# Side-chain swaps in an antibody against FeoA

The target was the iron transporter FeoA from Bacillota.

Target sequence: MENTDAVVQNNSHVSDCHRPTQASSCSQQLPLSMVHAGERVRVKCVCGKDETRRFLSNLGFVENAEIAVITEMNGNVIVNIKGTRLAVSKVMARRVMTF

Starting antibody Fv, heavy and light variable domains: VH: QVQLVQSGAEVKKPGASVKVSCKASGYDFTKVGNNWMRQAPGQGLEWMGWIHLKEDKTTYADKFQGRVTFTLDTSISTAYMELSRLRSDDTAVYYCARPYGKMPHSPLAKWGQGTLVTVSS VL: DVVMTQSPLSLPVTLGQPASISCRSSQSVPRENNFILLHWYLQKPGQSPQLLIYLASRRKWGVPDRFSGSGSGTDFTLKISRVEAEDVGVYYCMQSGENQHTFGQGTKLEIK

Backbone model:
């Protein structure tokens, strides 16, 4: 993925979704990486503040977006989101919080 | 699409054994654990145990320890539950199920249709 | 073993009214990575159980938002804000801790 540089540039400003100020926050949600293939989920939020969030949002990972988890292949999670089949790395799937 | 299809109903005599099958489709059977439950007529659900090939782990509920055996046949994506020395109070619908997620001790998202085992003299 | 006790065991409800089911455990229900290992299943007449609420408060895909779960420690509640005919069945709580998983006795919800 040739545009991953934009996500990396903001690592110093990325807040951890697992460290919210109050209950019912993004950090109390189940990561996409922990859901078995064959399940369907919705995006609650994406961990990360700037470039990571923007990158995943451009791929369709926005609040309430529906995701079908299709399979795992070569360390990637294959999903269907908004009619598009995507391979999402395990690292990126950990940043997509689901409900 | 994920499915768990169980073997048909069985009638057994006390003292016999029964082996219920659970054929999985739509996912990698070796990467997802398999749970067994039962439900006596008019009664509640009872967990019997769990088997996971990749974790090399089998756990039996204390009540069934020594009488139940879980096995897997990966070539046909099928899990088996065998219950021995049957009694009339083993009459129940037996269910297989697989977990929702990869976390340890996950809830059970997909259930088979159930297999009625009747034990009568 | 952790004993899960549900109340009521029988719950007749008027269509359109709220319903509430309690589940109490004999010991604090375990947490794993801050997730509470308490789940709710619905068994509709003649069907296999289906997962309704997992990790105490999360709705499974396809479960209407009139269902909600709450609680921690030893006390858990399933609420239905407005009961519909399709909600008839037996509700089970279940803890999935460590070496033994245990179900409550079930709560039979009926329309009166």
């Amino acid at each position: 993925m040739e545009n991953t540089d934009a996500v990396v540039q903001n690592n110093s400003h990325v807040s951890d979704c697992h460290r919210p100020t109050q209950a019912s926050s993004c950090s109390q949600q189940l990561p996409l990486s922990m859901v078995h293939a064959g399940e369907r989920v919705r995006v609650k939020c994406v961990c990360g503040k700037d470039e990571t969030r923007r990158f995943l949002s451009n791929l369709g990972f926005v609040e309430n977006a529906e995701i079908a988890v299709i399979t795992e292949m070569n360390g990637n999670v294959i999903v269907n989101i908004k009619g598009t089949r995507l391979a999402v790395s395990k690292v990126m799937a950990r940043r997509v919080m689901t409900f | 699409q994920v499915q768990l299809v169980q073997s048909g109903a069985e009638v057994k005599k006390p003292g016999a054994s029964v082996k219920v099958s659970c054929k999985a489709s739509g996912y990698d059977f070796t990467k997802v654990g398999n749970n067994w439950m039962r439900q006596a007529p008019g009664q509640g659900l009872e967990w019997m145990g769990w088997i996971h090939l990749k974790e090399d782990k089998t756990t039996y509920a204390d009540k069934f320890q020594g009488r139940v055996t879980f096995t897997l046949d990966t070539s046909i994506s099928t899990a088996y539950m065998e219950l021995s020395r049957l009694r009339s109070d083993d009459t129940a619908v037996y269910y297989c199920a697989r977990p929702y997620g990869k976390m340890p001790h996950s809830p059970l998202a997909k259930w088979g249709q159930g297999t009625l085992v009747t034990v009568s003299s | 073993d952790v004993v899960m006790t549900q109340s009521p065991l029988s719950l007749p409800v008027t269509l359109g009214q709220p319903a509430s089911i309690s589940c109490r455990s004999s010991q604090s229900v375990p947490r794993e990575n801050n997730f509470i290992l308490l789940h709710w299943y619905l068994q509709k007449p003649g069907q296999s159980p289906q997962l309704l609420i997992y990790l105490a408060s999360r709705r499974k895909w396809g479960v209407p938002d009139r269902f909600s779960g709450s609680g921690s420690g030893t006390d858990f509640t399933l609420k239905i804000s407005r009961v519909e005919a399709e909600d008839v069945g037996v509700y089970y709580c279940m803890q999935s801790g460590e070496n033994q998983h245990t179900f409550g006795q079930g709560t039979k919800l009926e329309i009166k």

Every structure and binding outcome described here came from computational prediction, and none was measured.

## Heavy CDR3 and light CDR2

The first trial combined heavy Y100F with light W61L (numbering is sequential along each chain). Heavy Y100 lay against target L30, V35 and E39, with a backbone-to-backbone hydrogen bond to H36, while light W61 covered target R40, V41, R42 and E66. Predicted binding was about unchanged, so the starting design stayed.

The phenylalanine kept the backbone bond and traded target V35 for V41, and the leucine reached the same residues as the tryptophan. Elsewhere, heavy K110 gained a salt bridge to target E39. Both hydrophobic replacements apparently did much the same job as the originals.

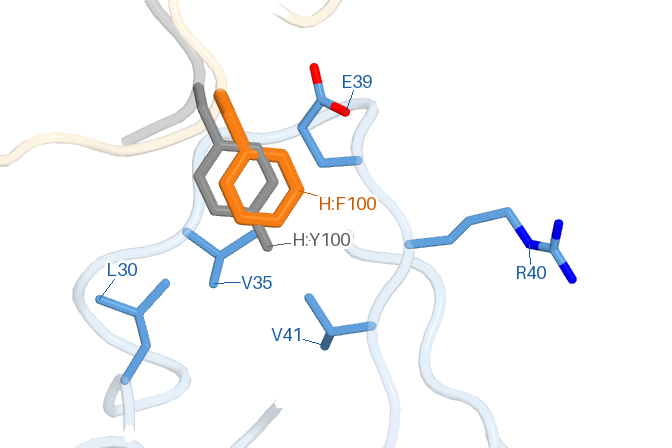
Heavy Y100F beside target L30, V35, E39, R40 and V41, with the old side chain gray, the new one orange and target residues blue. Only one of the repeated predictions is pictured each time, with dashes for its possible hydrogen bonds; the text follows the consensus of the predictions, so the two can differ.

The second trial revisited those positions and their contacts with heavy Y100S and light W61Y. Relative to the starting design, the pair seemed to strongly disfavor complex formation in the prediction, and it was dropped. No reliable binding arrangement emerged, so there were no contacts to explain the loss or assign it to either swap.

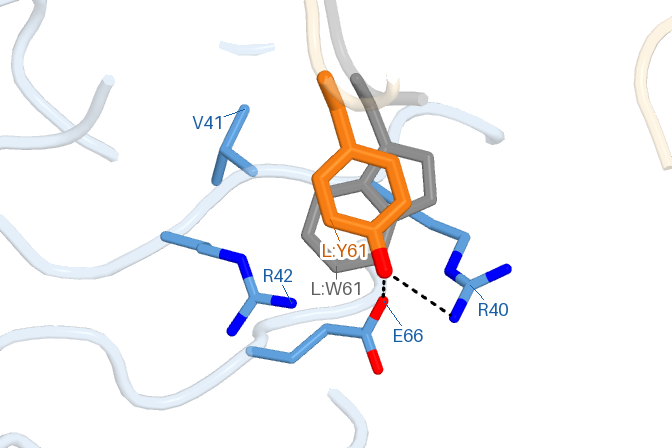
Light W61Y with target R40, V41, R42 and E66.

Next came heavy A109S, at an alanine that only grazed target E39. According to the model, the swap likely enhanced binding, and this became the best design so far. The serine hydrogen-bonded to target E39, and light F35 picked up contact with target Q28. Adding a hydroxyl probably gave the glutamate a polar partner while demanding little extra room.

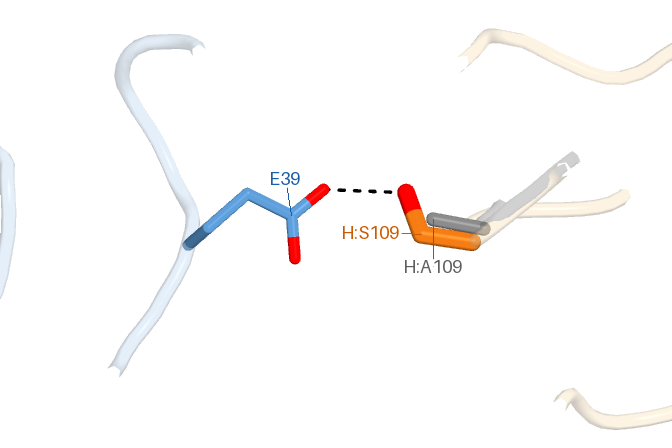
Heavy A109S beside target E39.

On that background, heavy G101L replaced a glycine whose backbone hydrogen-bonded to target H36. Predicted binding improved, and the swap was carried forward.

The leucine kept that bond and settled against target L30 and V35. Its neighbors adjusted: heavy Y100 left those residues and bonded to the backbone of target R40, heavy M103 moved from target L30 to M34, and heavy K102 gained contact with target V35. The likely benefit was better coverage of a hydrophobic patch from a position that had offered no side chain.

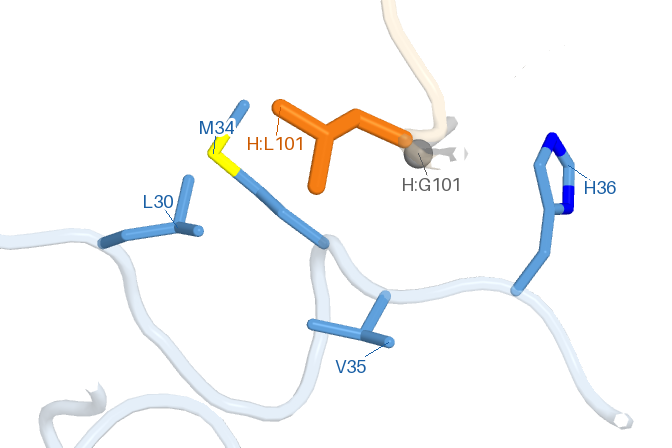
Heavy G101L among target L30, M34, V35 and H36.

Heavy Y100T then replaced the tyrosine, which now touched target E39 and bonded to the backbones of H36 and R40. The modelled interaction was essentially undisturbed, and the swap was not kept. Threonine retained the H36 bond and E39 contact but lost the R40 bond. Heavy K31 gained a bond to the backbone of target E72, while light Y54 lost one to that of target F99. With heavy L101 covering the hydrophobic patch, a ring at heavy 100 appeared dispensable.

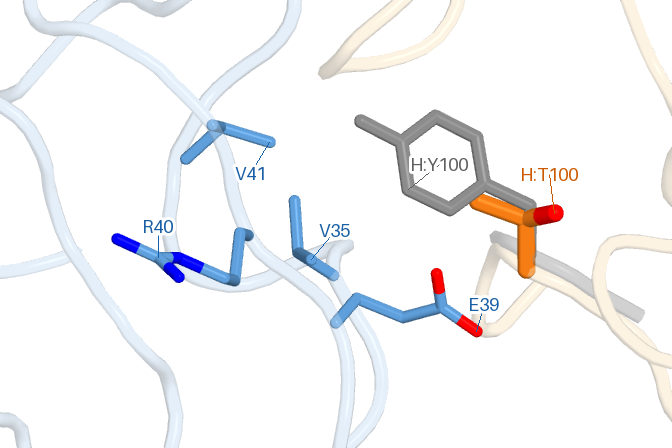
Heavy Y100T near target V35, E39, R40 and V41.

## Around target L30 and E39

Light F35Y added a hydroxyl to a CDR1 ring resting against target Q28, Q29, L30 and M34. The binding prediction was level with the best design so far, and phenylalanine stayed. The tyrosine bonded to the backbone of target Q29 and still met L30 and M34, but no longer lay against the glutamines. The new bond may simply have offset the lost packing.

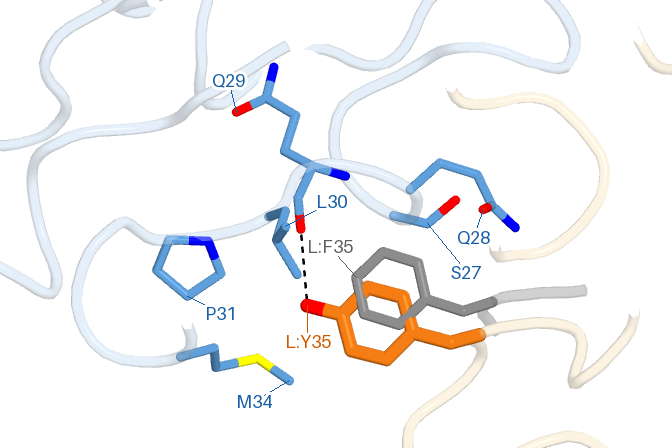
Light F35Y alongside target Q28, Q29, L30 and M34.

The next trial paired heavy Y100M with light K60Y. Heavy Y100 still contacted target H36, E39 and R40, and light K60 formed a salt bridge with target E39. Relative to the best design so far, the pair was predicted to favor complex formation, and both swaps were adopted.

The methionine preserved the backbone bond to target H36 and the contact with E39, giving up the R40 bond. Light Y60 replaced the salt bridge with a hydrogen bond. A flexible chain and a neutral donor may together have fitted better around the glutamate, although neither swap was tested alone.

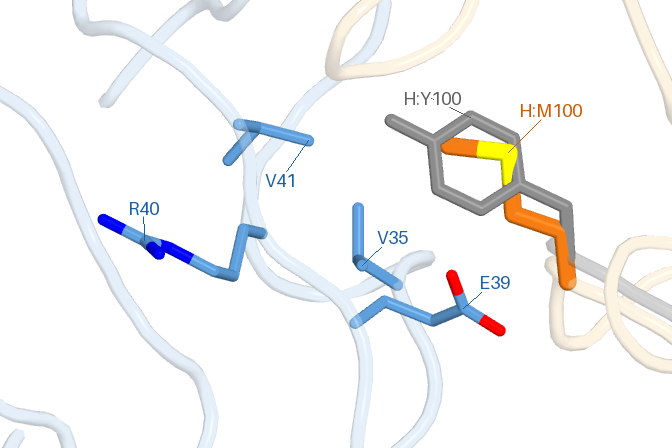
Heavy Y100M near target V35, E39, R40 and V41.

Light Y54R changed a framework tyrosine that leaned on target L30. From what the model said, it likely had no effect on binding, and it was set aside. The arginine left L30 and bonded to the backbone of target F99, plausibly an even exchange.

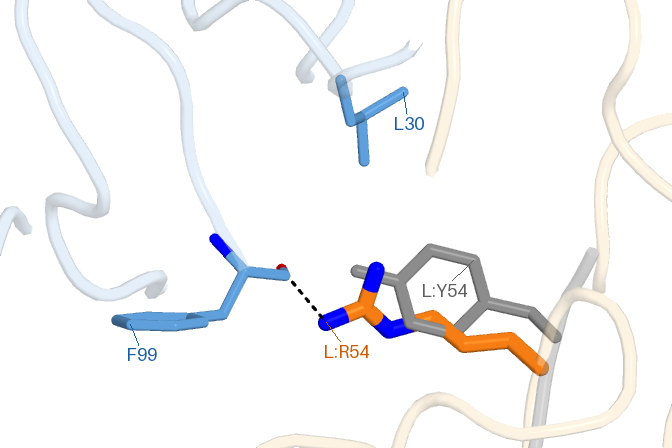
Light Y54R with target L30 and F99.

Heavy S109I and light Y54I came together, replacing the serine bonded to target E39 and the tyrosine beside target L30. Computed binding suffered greatly, and neither was kept. Heavy I109 pressed against E39 without a hydrogen bond, light I54 scarcely reached L30, and light F35 lost contact with target Q29. A branched hydrocarbon beside a carboxylate was a plausible cost, though this trial could not separate the swaps.

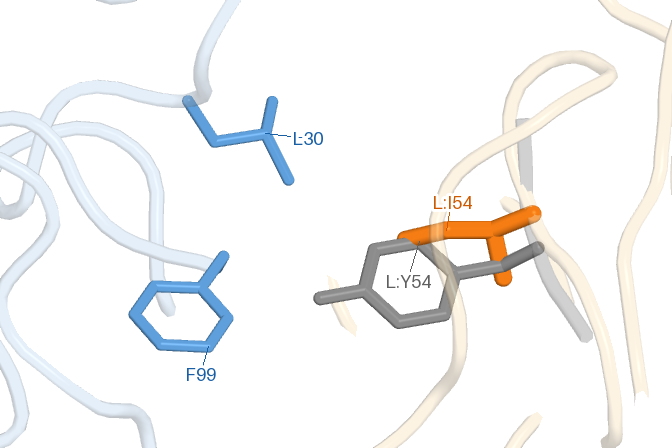
Light Y54I with target L30 and F99.

Heavy M100I and heavy S109R both altered neighbors of target E39, which the methionine touched and the serine hydrogen-bonded. With these swaps, the predicted interaction was severely undermined, and the pair was discarded.

The isoleucine made the same contacts as the methionine. The arginine lay against E39 but formed neither a hydrogen bond nor a salt bridge. It may have been too long to aim its charge at so close a partner, although branching at heavy 100 could also have contributed.

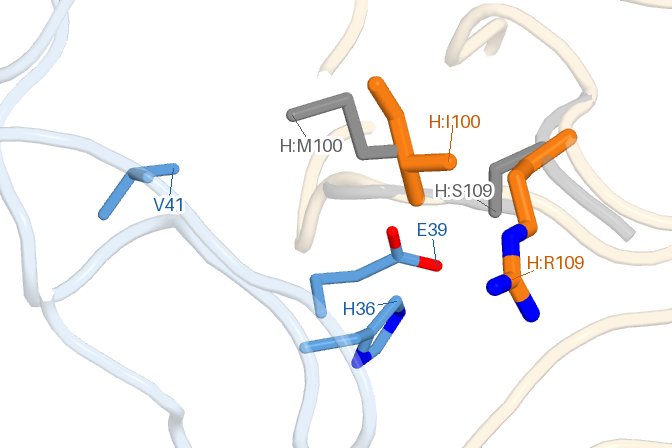
Heavy M100I and heavy S109R with target H36, E39 and V41.

## Along the target from M34 to R42

Heavy M103V shortened a side chain in contact with target M34. The predicted binding was about the same, so methionine remained. Valine still reached M34, suggesting that this contact did not need a long side chain.

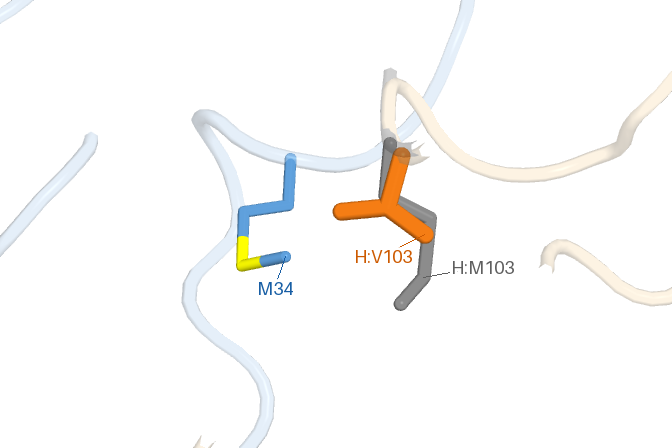
Heavy M103V beside target M34.

Heavy L101Y was then tried with light W61E. The leucine covered target L30 and V35, and the tryptophan spanned target R40, V41, R42 and E66. Against the best design so far, the pair seemed to disfavor the modelled complex and was dropped.

The tyrosine retained the leucine's contacts, whereas the glutamate touched only R40. Light F35 lost target M34, and heavy K31 gained a salt bridge to target E72. Crowding by the larger ring at heavy 101, loss of the tryptophan's broad surface, or both could have been responsible.

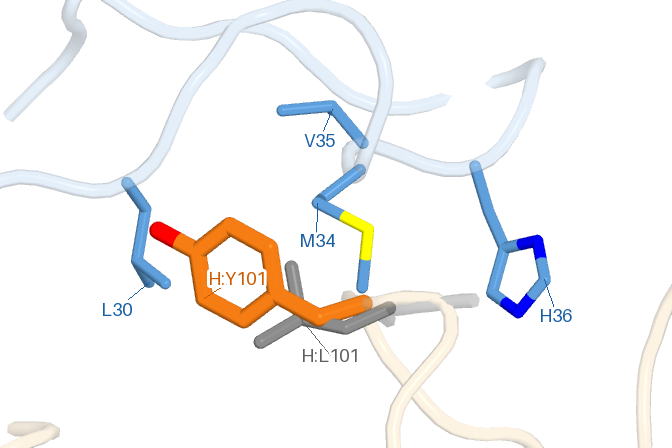
Heavy L101Y among target L30, M34, V35 and H36.

Heavy S109N exchanged the hydroxyl bonded to target E39 for an amide. The model indicated that this likely diminished binding, and serine stayed. Asparagine still hydrogen-bonded to E39 but also pressed against it. Because this swap came alone, it gave the clearest hint that the position needed small size as well as polarity.

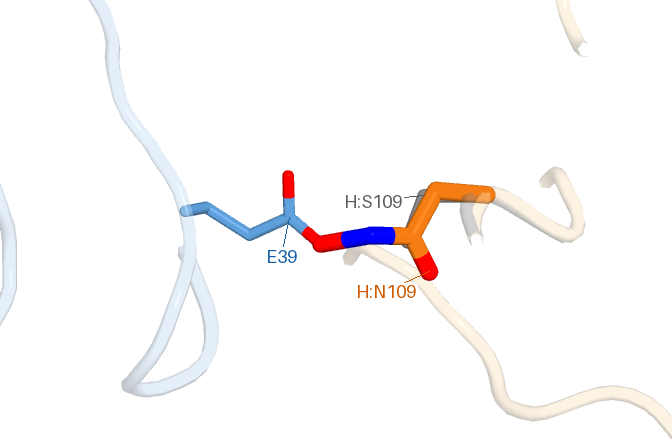
Heavy S109N beside target E39.

## The target's Q28 to M34 stretch and nearby strands

Light F35H placed a smaller, more polar ring where phenylalanine met target Q29, L30 and M34. Predicted binding was essentially unaffected, and the swap was not adopted. Histidine held on to Q29 and L30 but not M34, so that contact probably contributed little.

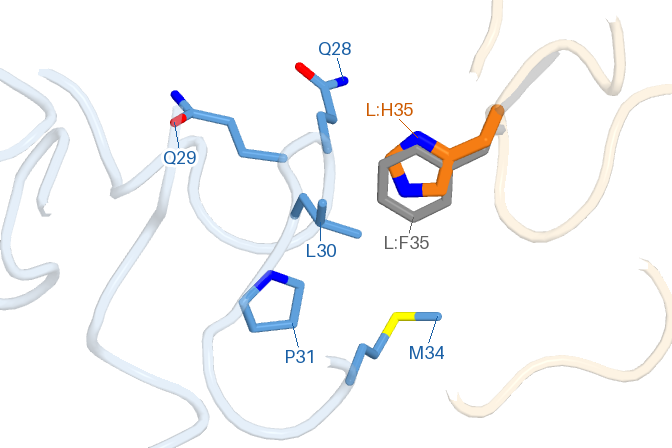
Light F35H alongside target Q28, Q29, L30, P31 and M34.

Light R58W replaced an arginine bonded to the backbone of target T98. The swap left the computed interaction about as strong as before, and arginine remained. Tryptophan spread over target Q28, L30 and F99, while the backbones of light I36 and L55 gained bonds to Q28. The contacts did not explain why this broader interface brought no clear gain.

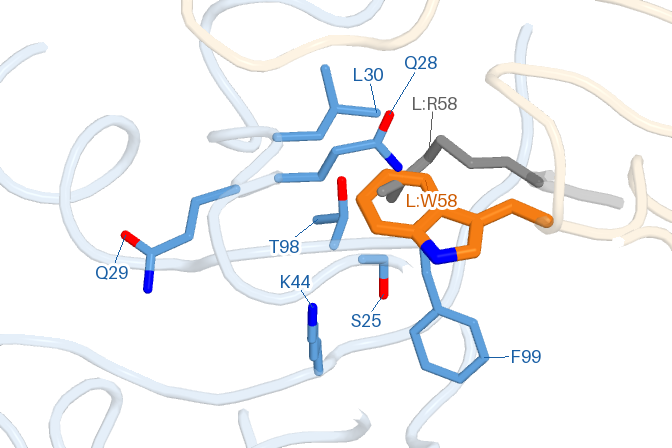
Light R58W amid target Q28, Q29, L30, T98 and F99.

Light N34R and light L55I changed residues that only brushed target Q28 and L30, respectively. The binding prediction matched the best design so far, and neither was carried forward. The arginine made fuller contact with Q28, while the isoleucine had no consistent target partner. Both positions appeared peripheral.

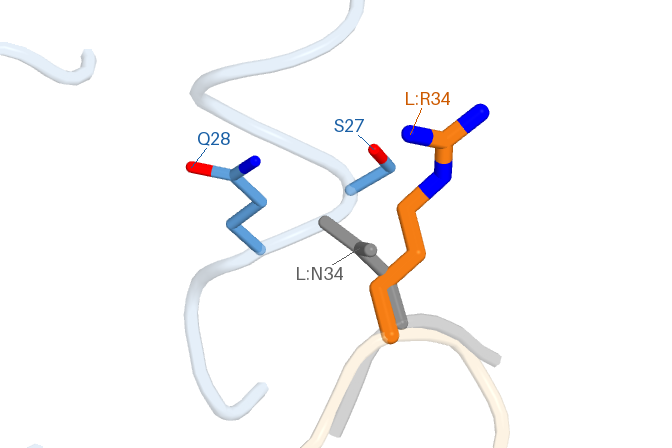
Light N34R near target S27 and Q28.

Heavy M103S put a small polar residue in place of the methionine touching target M34. In the prediction, it seemed to leave complex formation unaffected, and it was not kept. Serine hardly reached M34, which, together with the valine result, suggested that this side chain added little.

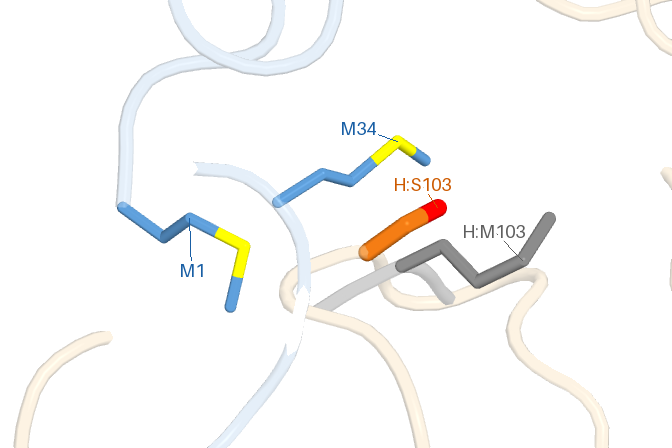
Heavy M103S with target M1 and M34.

Light Y54G and light W61E removed the tyrosine on target L30 and the tryptophan across target R40, V41, R42 and E66. By the model's account, the pair likely had little effect on binding, and the best design so far stood.

Glycine made no lasting contact, and glutamate again touched only R40. Neither aromatic side chain therefore seemed essential. This cast more suspicion on heavy L101Y and heavy S109I in the earlier pairs, without isolating either.

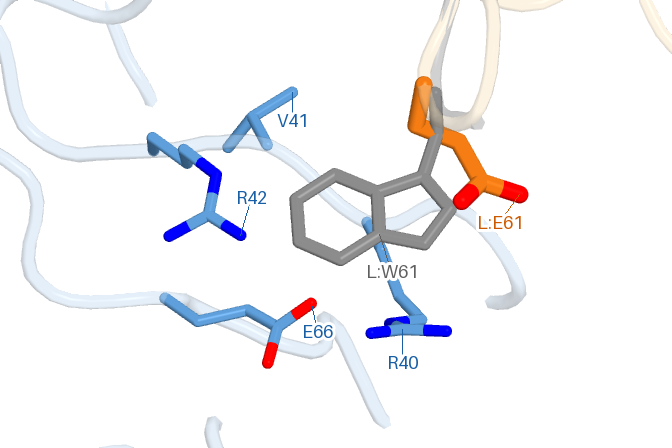
Light W61E with target R40, V41, R42 and E66.

## The whole interface

The best design overall carried heavy Y100M, G101L and A109S with light K60Y. It was predicted to bind far better than the starting design, and its interface was modelled with confidence.

Final sequence: VH: QVQLVQSGAEVKKPGASVKVSCKASGYDFTKVGNNWMRQAPGQGLEWMGWIHLKEDKTTYADKFQGRVTFTLDTSISTAYMELSRLRSDDTAVYYCARPMLKMPHSPLSKWGQGTLVTVSS VL: DVVMTQSPLSLPVTLGQPASISCRSSQSVPRENNFILLHWYLQKPGQSPQLLIYLASRRYWGVPDRFSGSGSGTDFTLKISRVEAEDVGVYYCMQSGENQHTFGQGTKLEIK

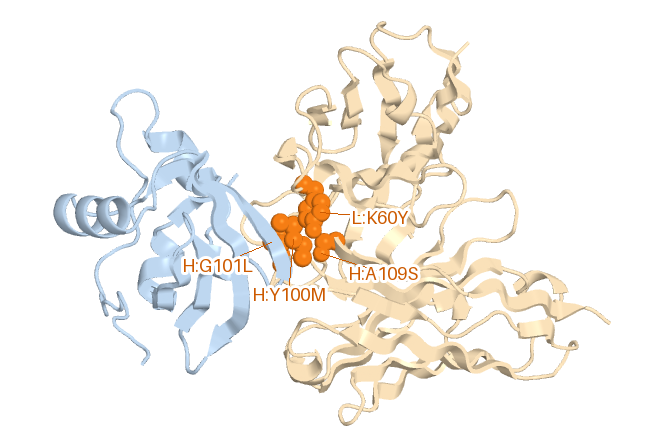
The final complex, with the target pale blue, the antibody pale orange and the side chains that differ from the start as orange spheres.

The predictions favored an interface carried by heavy CDR3 along target S33 to E39. The backbones of heavy 100 and 101 bonded to target H36, and that of heavy K102 to target M34. Heavy R98 and K102 also formed salt bridges with target E39 and E72, respectively, though neither was swapped to test its importance.

The clearest preferences were for an aliphatic side chain, leucine, at heavy 101 over target L30 and V35, and a small hydrogen-bond donor, serine, at heavy 109 beside target E39. Methionine at heavy 100 and tyrosine at light 60 were favored as a pair around the same glutamate. Heavy 103 and light 34, 35, 54, 55, 58 and 61 each tolerated some change without gain.

Above all, the predictions argued against enlarging heavy 109, whether with a polar, hydrophobic or positively charged side chain. They also disfavored heavy Y100S with light W61Y, and heavy L101Y with light W61E. A close fit around target E39 and the L30 and V35 patch appeared to matter more than extra contacts elsewhere.